# An antibody Fv against a nuclear transport factor 2 family protein

The surface covered here consists mostly of loops, with a few helical and strand residues, and is rich in polar and basic side chains. It belongs to a nuclear transport factor 2 family protein from Pseudonocardiaceae, and the sequence may represent just one domain.

Target: MANTRTIEVSDETLARVRLLQSAWQASADAVIDRLLNAFMQFDAAEPDRLEVHATYDGNLVKGSFDVRTRHLTITEGPLAGQSFKSPSGAAMALVRHLNPEVHNNRNGWTFWTITGTGHPLQTVRSDGPRRFT

Starting Fv, with no reliably modelled pose: VH: DVQLQESGPSLVKPSQTLSLTCSVTGDSITRQPWSWIRKFPGNRLEYMGYVFDEDDINYNPSLKSRISITRDTSKNQYYLDLNSVTTEDTATYYCANLQGDYWGQGTLVTVSA VL: DIVLTQSPATLSVTPGNSVSLSCRASQSVENVLHWYQQKSHESPRLLIKYASERESGIPSRFRGRGRGTRFRLSINSVETEDFGMYFCQQANELPLTFGGGTKLEIK

Folding the sequences together gives this model.
């Protein structure tokens, strides 16, 4: 078991921590740790990549979407290890691979789902509340 | 709030290039893909294409090599160029994000001699 | 390209009555089908995304359903501000395509 301690904070500070706990679905300890890592510039927390997935023709395919470059690398399933310059390029390659007899012109921005949130990739934005900084 | 505003000429002669600008305020254009859609007389809507970055651009095959969609992130603007226009390109042109929840007001472009 | 066929082309209704608009796709678009409203001199307004998800701020009298190739938009108890054009749009494949529209007008 991890050793824990308490600290005294103002009511206003506690309210802010509680707001982040709700927004992040996290313990007070996790919220504070995340904020400290961000401030101290440790190896924390802002992913350069989003995990994504798609199901096509009964095949679950997982990928990693690079937020900076907008490239998509397929990480598990058919075509694992391949990288594509766009989500649509990845979707079209996957459809061509799994079902070569159909037209493969898929919209990658609706084909890929952000893992965890369940939202289509086209919604890619900051996931945090905009007013808690 | 995200707002989009089209600007450009309202009249273009046949064989010329139609050039439009979409000015975006309230968010950076780098955060999502942006599209052009046009509405012909008779209420037919046509998707023209989208741009996200230099590696993620898509054009409607019906426009083939006549279309170019570009962006300038320093101005937070993206652009439509449609080459070799004819009277059949007369339409109201809209900019919109690819999700379709933000639209500009539209600009009528008439192609006439 | 995926062709979306909307019917009827025009639908006349007395306010307070309910209507249902149809959209048929030439091939499956799964649930990636959106509905837009466009009033005179306005831009299209997203009503329903992914066949059945109402966009924020859209009244509950608007309901979408469908999957695959057949979709419907229902408007319960039509109000005077509901008159205008309604378009379906698929986003499953590129190029994105729109239906020909249904004009909802006062009877």

The structures and binding effects below, however plausible, are computed and not measured. Numbering is sequential along each chain, and residues not marked heavy-chain or light-chain are the target's.

## CDR-L3 and its neighbouring loops

Predicted binding with light-chain Glu93 to Phe improves. The Fv now adopts a defined pose, with this CDR-L3 ring against Arg106. Arginine offers a flat, charged group and a hydrocarbon stem, both of which can suit an aromatic partner. This variant becomes the running best.

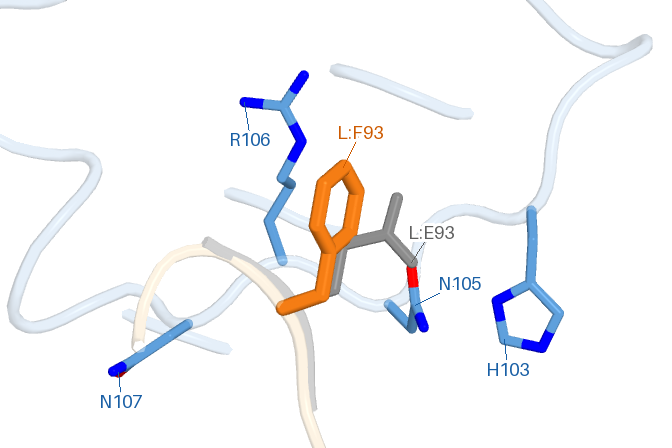
Light-chain Glu93 to Phe near Asn105, Arg106 and Asn107, with the old side chain gray, the new orange and target residues blue. In every panel, a dashed line is a polar contact in that particular model; only those that persist from model to model count as bonds in the text.

Relative to the running best, heavy-chain Asp55 to Tyr with light-chain Tyr50 to His greatly weakens the modelled association. Before, the CDR-H2 aspartate lay against Lys85, while the CDR-L2 tyrosine touched Pro120 and hydrogen-bonded to Gln122. No dependable pose remains; the lost charge or the shorter ring could be responsible.

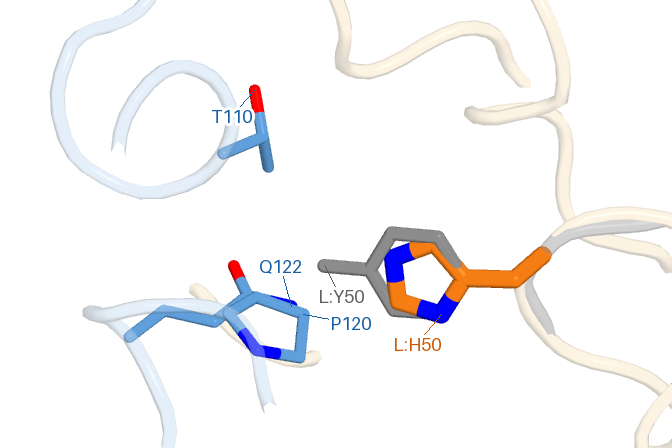
Light-chain Tyr50 to His, laid onto the earlier pose, near Thr110, Pro120 and Gln122.

Under heavy-chain Gln99 to Ala and light-chain Leu94 to Asn, the interface is predicted to become much weaker. The CDR-H3 glutamine hydrogen-bonded to the Gln122 backbone, and the leucine rested on Arg106 and Asn107. The changes remove a polar partner and a nonpolar surface together, and the pose becomes uncertain.

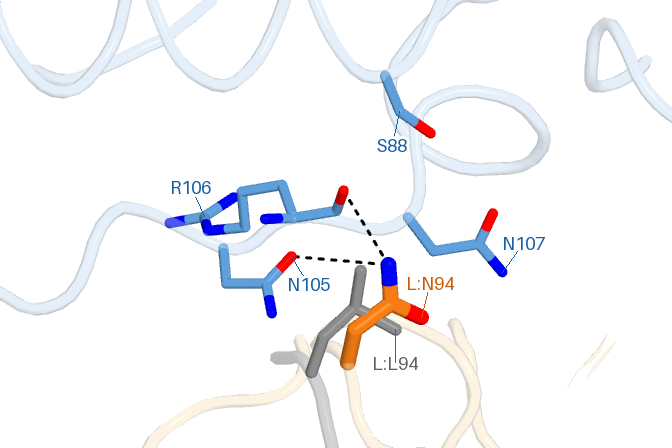
Light-chain Leu94 to Asn near Ser88, Asn105, Arg106 and Asn107.

One would expect the heavy-chain Asp53 to Trp variant to bind far more weakly than the running best. The CDR-H2 aspartate formed a salt bridge with Arg70, which a neutral indole cannot reproduce, and no convincing pose emerges.

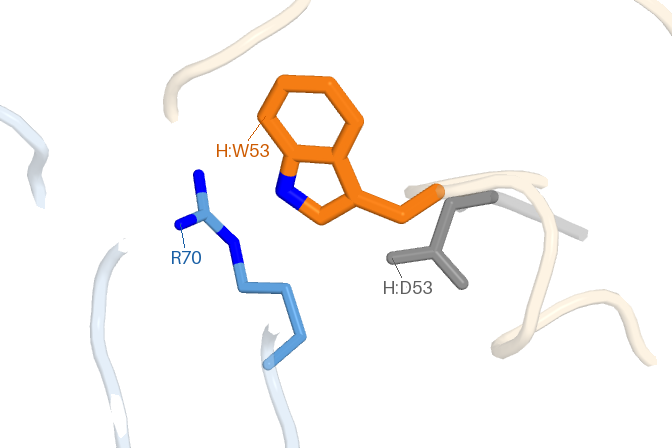
Heavy-chain Asp53 to Trp beside Arg70.

Given light-chain Asn92 to Leu and Leu94 to Phe, the variant is expected to surpass the running best in binding. Both positions keep their backbone hydrogen bonds, to Asn107 and Asn105 respectively. The leucine adds packing on Arg106, and the phenylalanine covers Arg106 and Asn107. Nonpolar coverage may outweigh the salt bridge lost between light-chain Glu30 and Arg106. Both changes are kept.

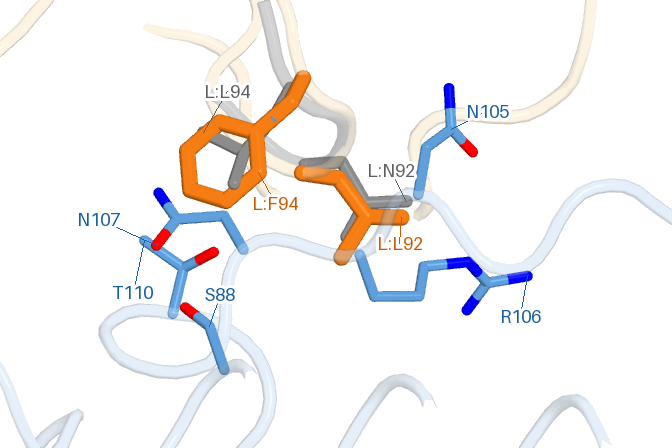
Light-chain Leu94 to Phe and Asn92 to Leu near Asn105, Arg106 and Asn107.

## The heavy-chain loops and the centre of the site

Computed binding with heavy-chain Asp53 to Asn worsens. The similarly sized amide gives up the Arg70 salt bridge and finds no lasting contact. Heavy-chain Arg71 no longer sits near the like-charged Arg70, but this apparently fails to compensate.

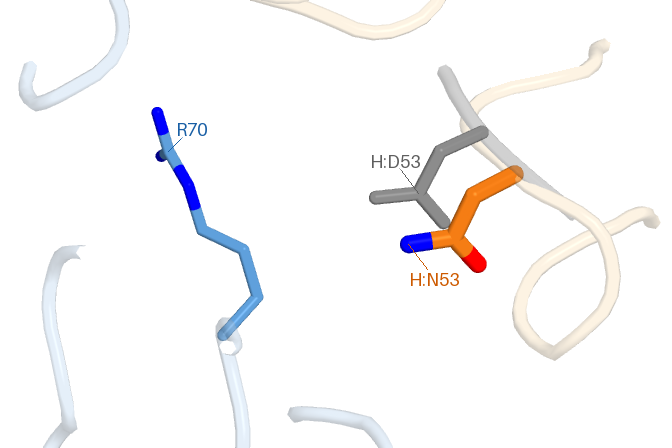
Heavy-chain Asp53 to Asn beside Arg70.

Relative to the running best, heavy-chain Arg31 to Lys with Asp53 to Trp weakens the predicted association. In CDR-H1, lysine extends the arginine's contact with Ser126 to Arg125 and Asp127. Tryptophan now packs against Arg70, but the added packing seems not to repay the missing salt bridge here.

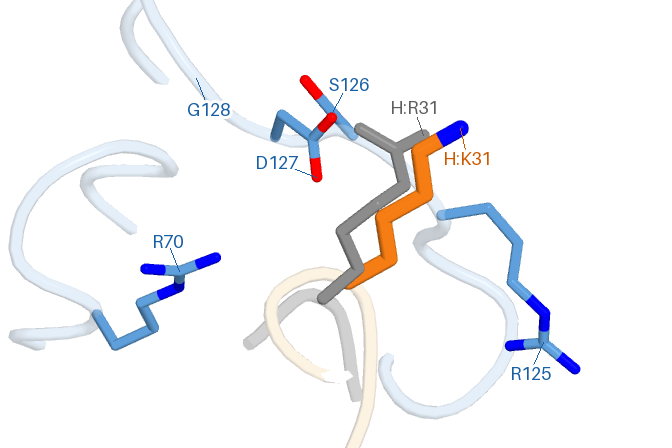
Heavy-chain Arg31 to Lys near Arg125, Ser126 and Asp127.

Under heavy-chain Gln99 to Ala alone, the modelled interface becomes neither appreciably stronger nor weaker. Glutamine now only packs on Gln122, as alanine also does, so the running best stays. This casts suspicion on light-chain Leu94 to Asn in the earlier pair, although the glutamine then had a hydrogen bond to lose.

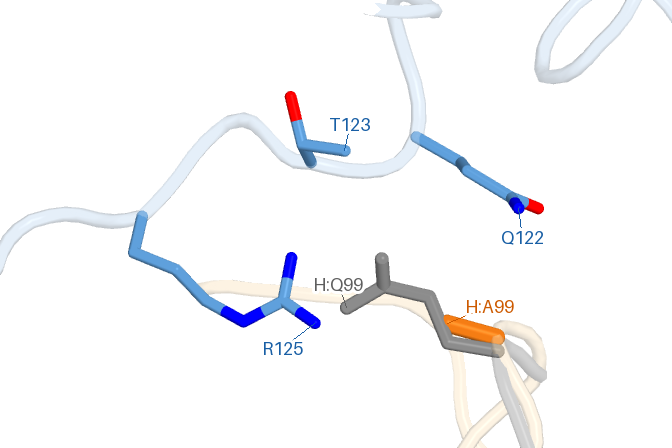
Heavy-chain Gln99 to Ala near Gln122, Thr123 and Arg125.

One would expect the variant combining heavy-chain Asp53 to Trp, heavy-chain Leu98 to Gln and light-chain Ala91 to Leu to bind far more tightly than the running best. In CDR-H3, glutamine trades packing on Trp109 for hydrogen bonds to Asn107 and Gln122. Light-chain position 91 retains its backbone hydrogen bonds to Asn107 and Thr110, while light-chain Phe94 and Leu96 gain contact with Ser88 and Asn107, respectively.

Tryptophan again replaces the Arg70 salt bridge with packing. Given its earlier record, the other changes may offset its cost or help it fit, but none is tested alone in this background. All three carry forward.

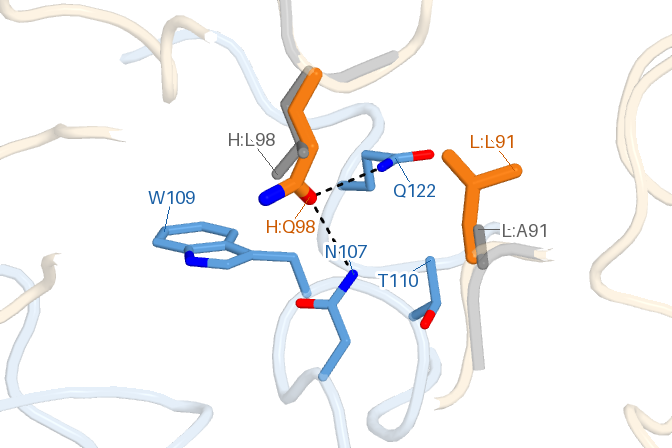
Light-chain Ala91 to Leu and heavy-chain Leu98 to Gln near Asn107, Trp109, Thr110 and Gln122.

## The Asn105–Thr110 loop and the Pro120–Asp127 stretch

Given heavy-chain Asp101 to Gln with light-chain Leu91 to His and Phe93 to Tyr, the variant is expected to fall far short of the running best. The aspartate only grazed Arg125, the leucine's backbone bonded to Asn107 and Thr110, and the phenylalanine lay on Arg106. No pose is now well defined. Lost charge or added polarity in CDR-L3 might explain this.

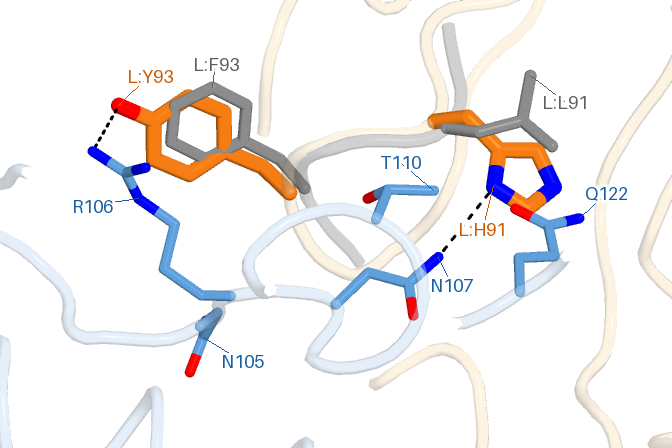
Light-chain Leu91 to His and Phe93 to Tyr near Arg106, Asn107 and Thr110.

Predicted binding with light-chain Tyr50, Leu91 and Leu92 each changed to Ile worsens sharply. Positions 91 and 92 keep their backbone bonds and add packing on Thr110 and Arg106. Position 50, however, loses Pro120, Thr123 and its hydrogen bond to Gln122, making the missing tyrosine a likely cause. The salt bridge from heavy-chain Arg31 to Asp127 also disappears.

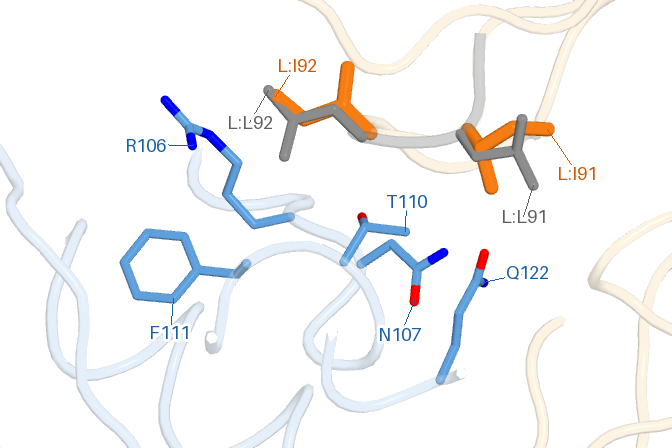
Light-chain Leu92 to Ile and Leu91 to Ile near Arg106, Asn107 and Thr110.

Relative to the running best, heavy-chain Arg31 to Lys with Gln99 to Ala strengthens the computed association. Packing persists on Arg125 through Asp127 and on Gln122, but the arginine's salt bridge to Asp127 and the glutamine's hydrogen bond to Arg125 vanish. Heavy-chain Thr30 gains contact with Asp127, and light-chain Leu92 with Arg106. The contacts do not clearly explain the gain. Both changes are kept.

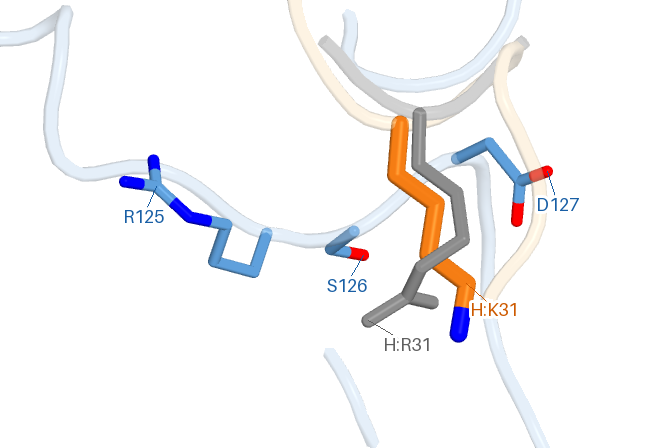
Heavy-chain Arg31 to Lys beside Arg125, Ser126 and Asp127.

Under light-chain Leu92 to Tyr and Leu96 to Trp, the interface is predicted to become far weaker. The leucines fitted against Arg106 and Asn107, respectively. With larger rings the pose is unresolved, perhaps because one or both crowd this loop.

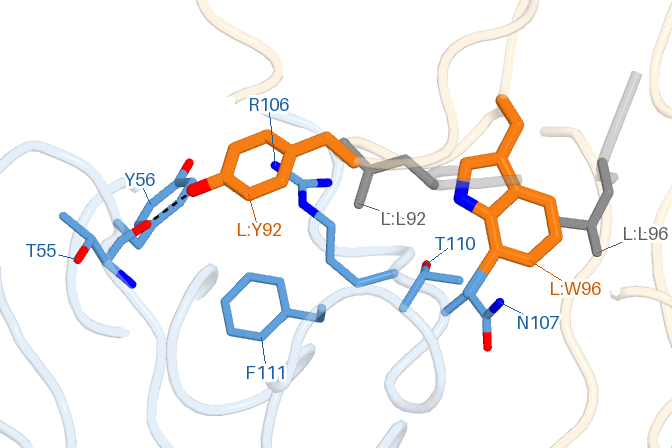
Light-chain Leu92 to Tyr and Leu96 to Trp near Arg106, Asn107 and Thr110.

One would expect the light-chain Phe94 to Leu, Leu96 to Thr variant to bind more weakly than the running best. Leucine keeps the backbone bonds to Asn105 but no longer reaches Ser88, and threonine scarcely meets Asn107. Heavy-chain Gln98 also loses its hydrogen bond to Asn107. The smaller side chains probably leave this region underfilled.

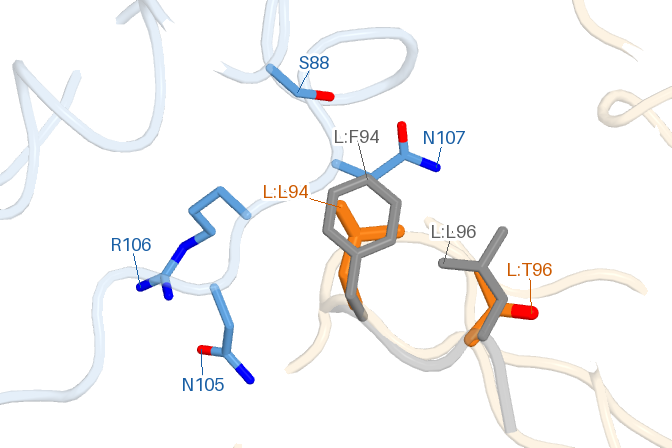
Light-chain Phe94 to Leu and Leu96 to Thr near Ser88, Arg106 and Asn107.

Given heavy-chain Gln32 to Tyr and light-chain Val32 to Ser, predicted binding falls far short of the running best. Tyrosine preserves packing on Arg125 but not the glutamine's hydrogen bond, and heavy-chain Thr30 loses Asp127. In CDR-L1, serine only brushes Thr110, where valine packed. Either change could contribute.

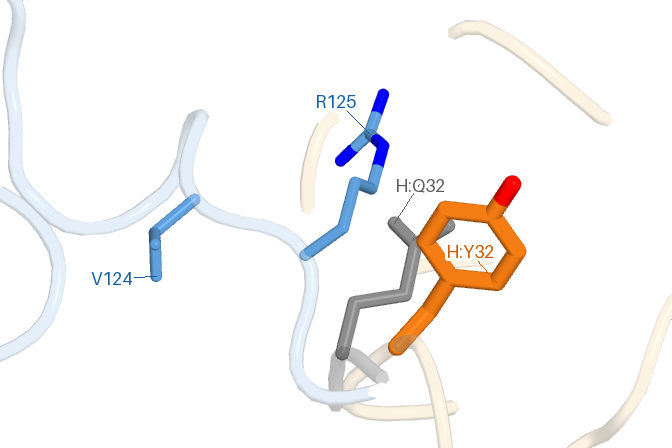
Heavy-chain Gln32 to Tyr near Val124 and Arg125.

## The whole interface

The best design carries heavy-chain Lys31, Trp53, Gln98 and Ala99, and light-chain Leu91, Leu92, Phe93 and Phe94. It has a confidently modelled interface and is predicted to bind far better than the start.

Final Fv: VH: DVQLQESGPSLVKPSQTLSLTCSVTGDSITKQPWSWIRKFPGNRLEYMGYVFWEDDINYNPSLKSRISITRDTSKNQYYLDLNSVTTEDTATYYCANQAGDYWGQGTLVTVSA VL: DIVLTQSPATLSVTPGNSVSLSCRASQSVENVLHWYQQKSHESPRLLIKYASERESGIPSRFRGRGRGTRFRLSINSVETEDFGMYFCQQLLFFPLTFGGGTKLEIK

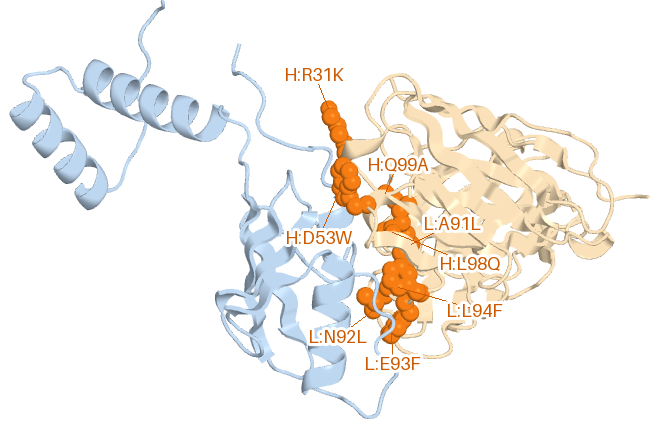
The final complex, with the target pale blue, the binder pale orange and side chains that differ from the start as orange spheres.

The predictions favor a nonpolar CDR-L3 whose backbone hydrogen-bonds to Asn105, Asn107 and Thr110: phenylalanine at light-chain positions 93 and 94, and leucine at 91, 92 and 96. Around Gln122, the favored design supplies hydrogen bonds from light-chain Tyr50 and heavy-chain Gln98, while alanine suffices at heavy-chain position 99. Heavy-chain Gln32 and Asp101 give Arg125 polar partners, Lys31 packs alongside, and Asp55 pairs with Lys85. Opposite Arg70, aspartate is favored at heavy-chain position 53 in the earlier designs; tryptophan succeeds only alongside heavy-chain Gln98 and light-chain Leu91.

Although most evidence comes from combined changes, the predictions discourage replacing light-chain Tyr50, putting large rings at light-chain 92 and 96, shrinking light-chain 32, 94 or 96, and giving up the hydrogen bond from heavy-chain Gln32 to Arg125.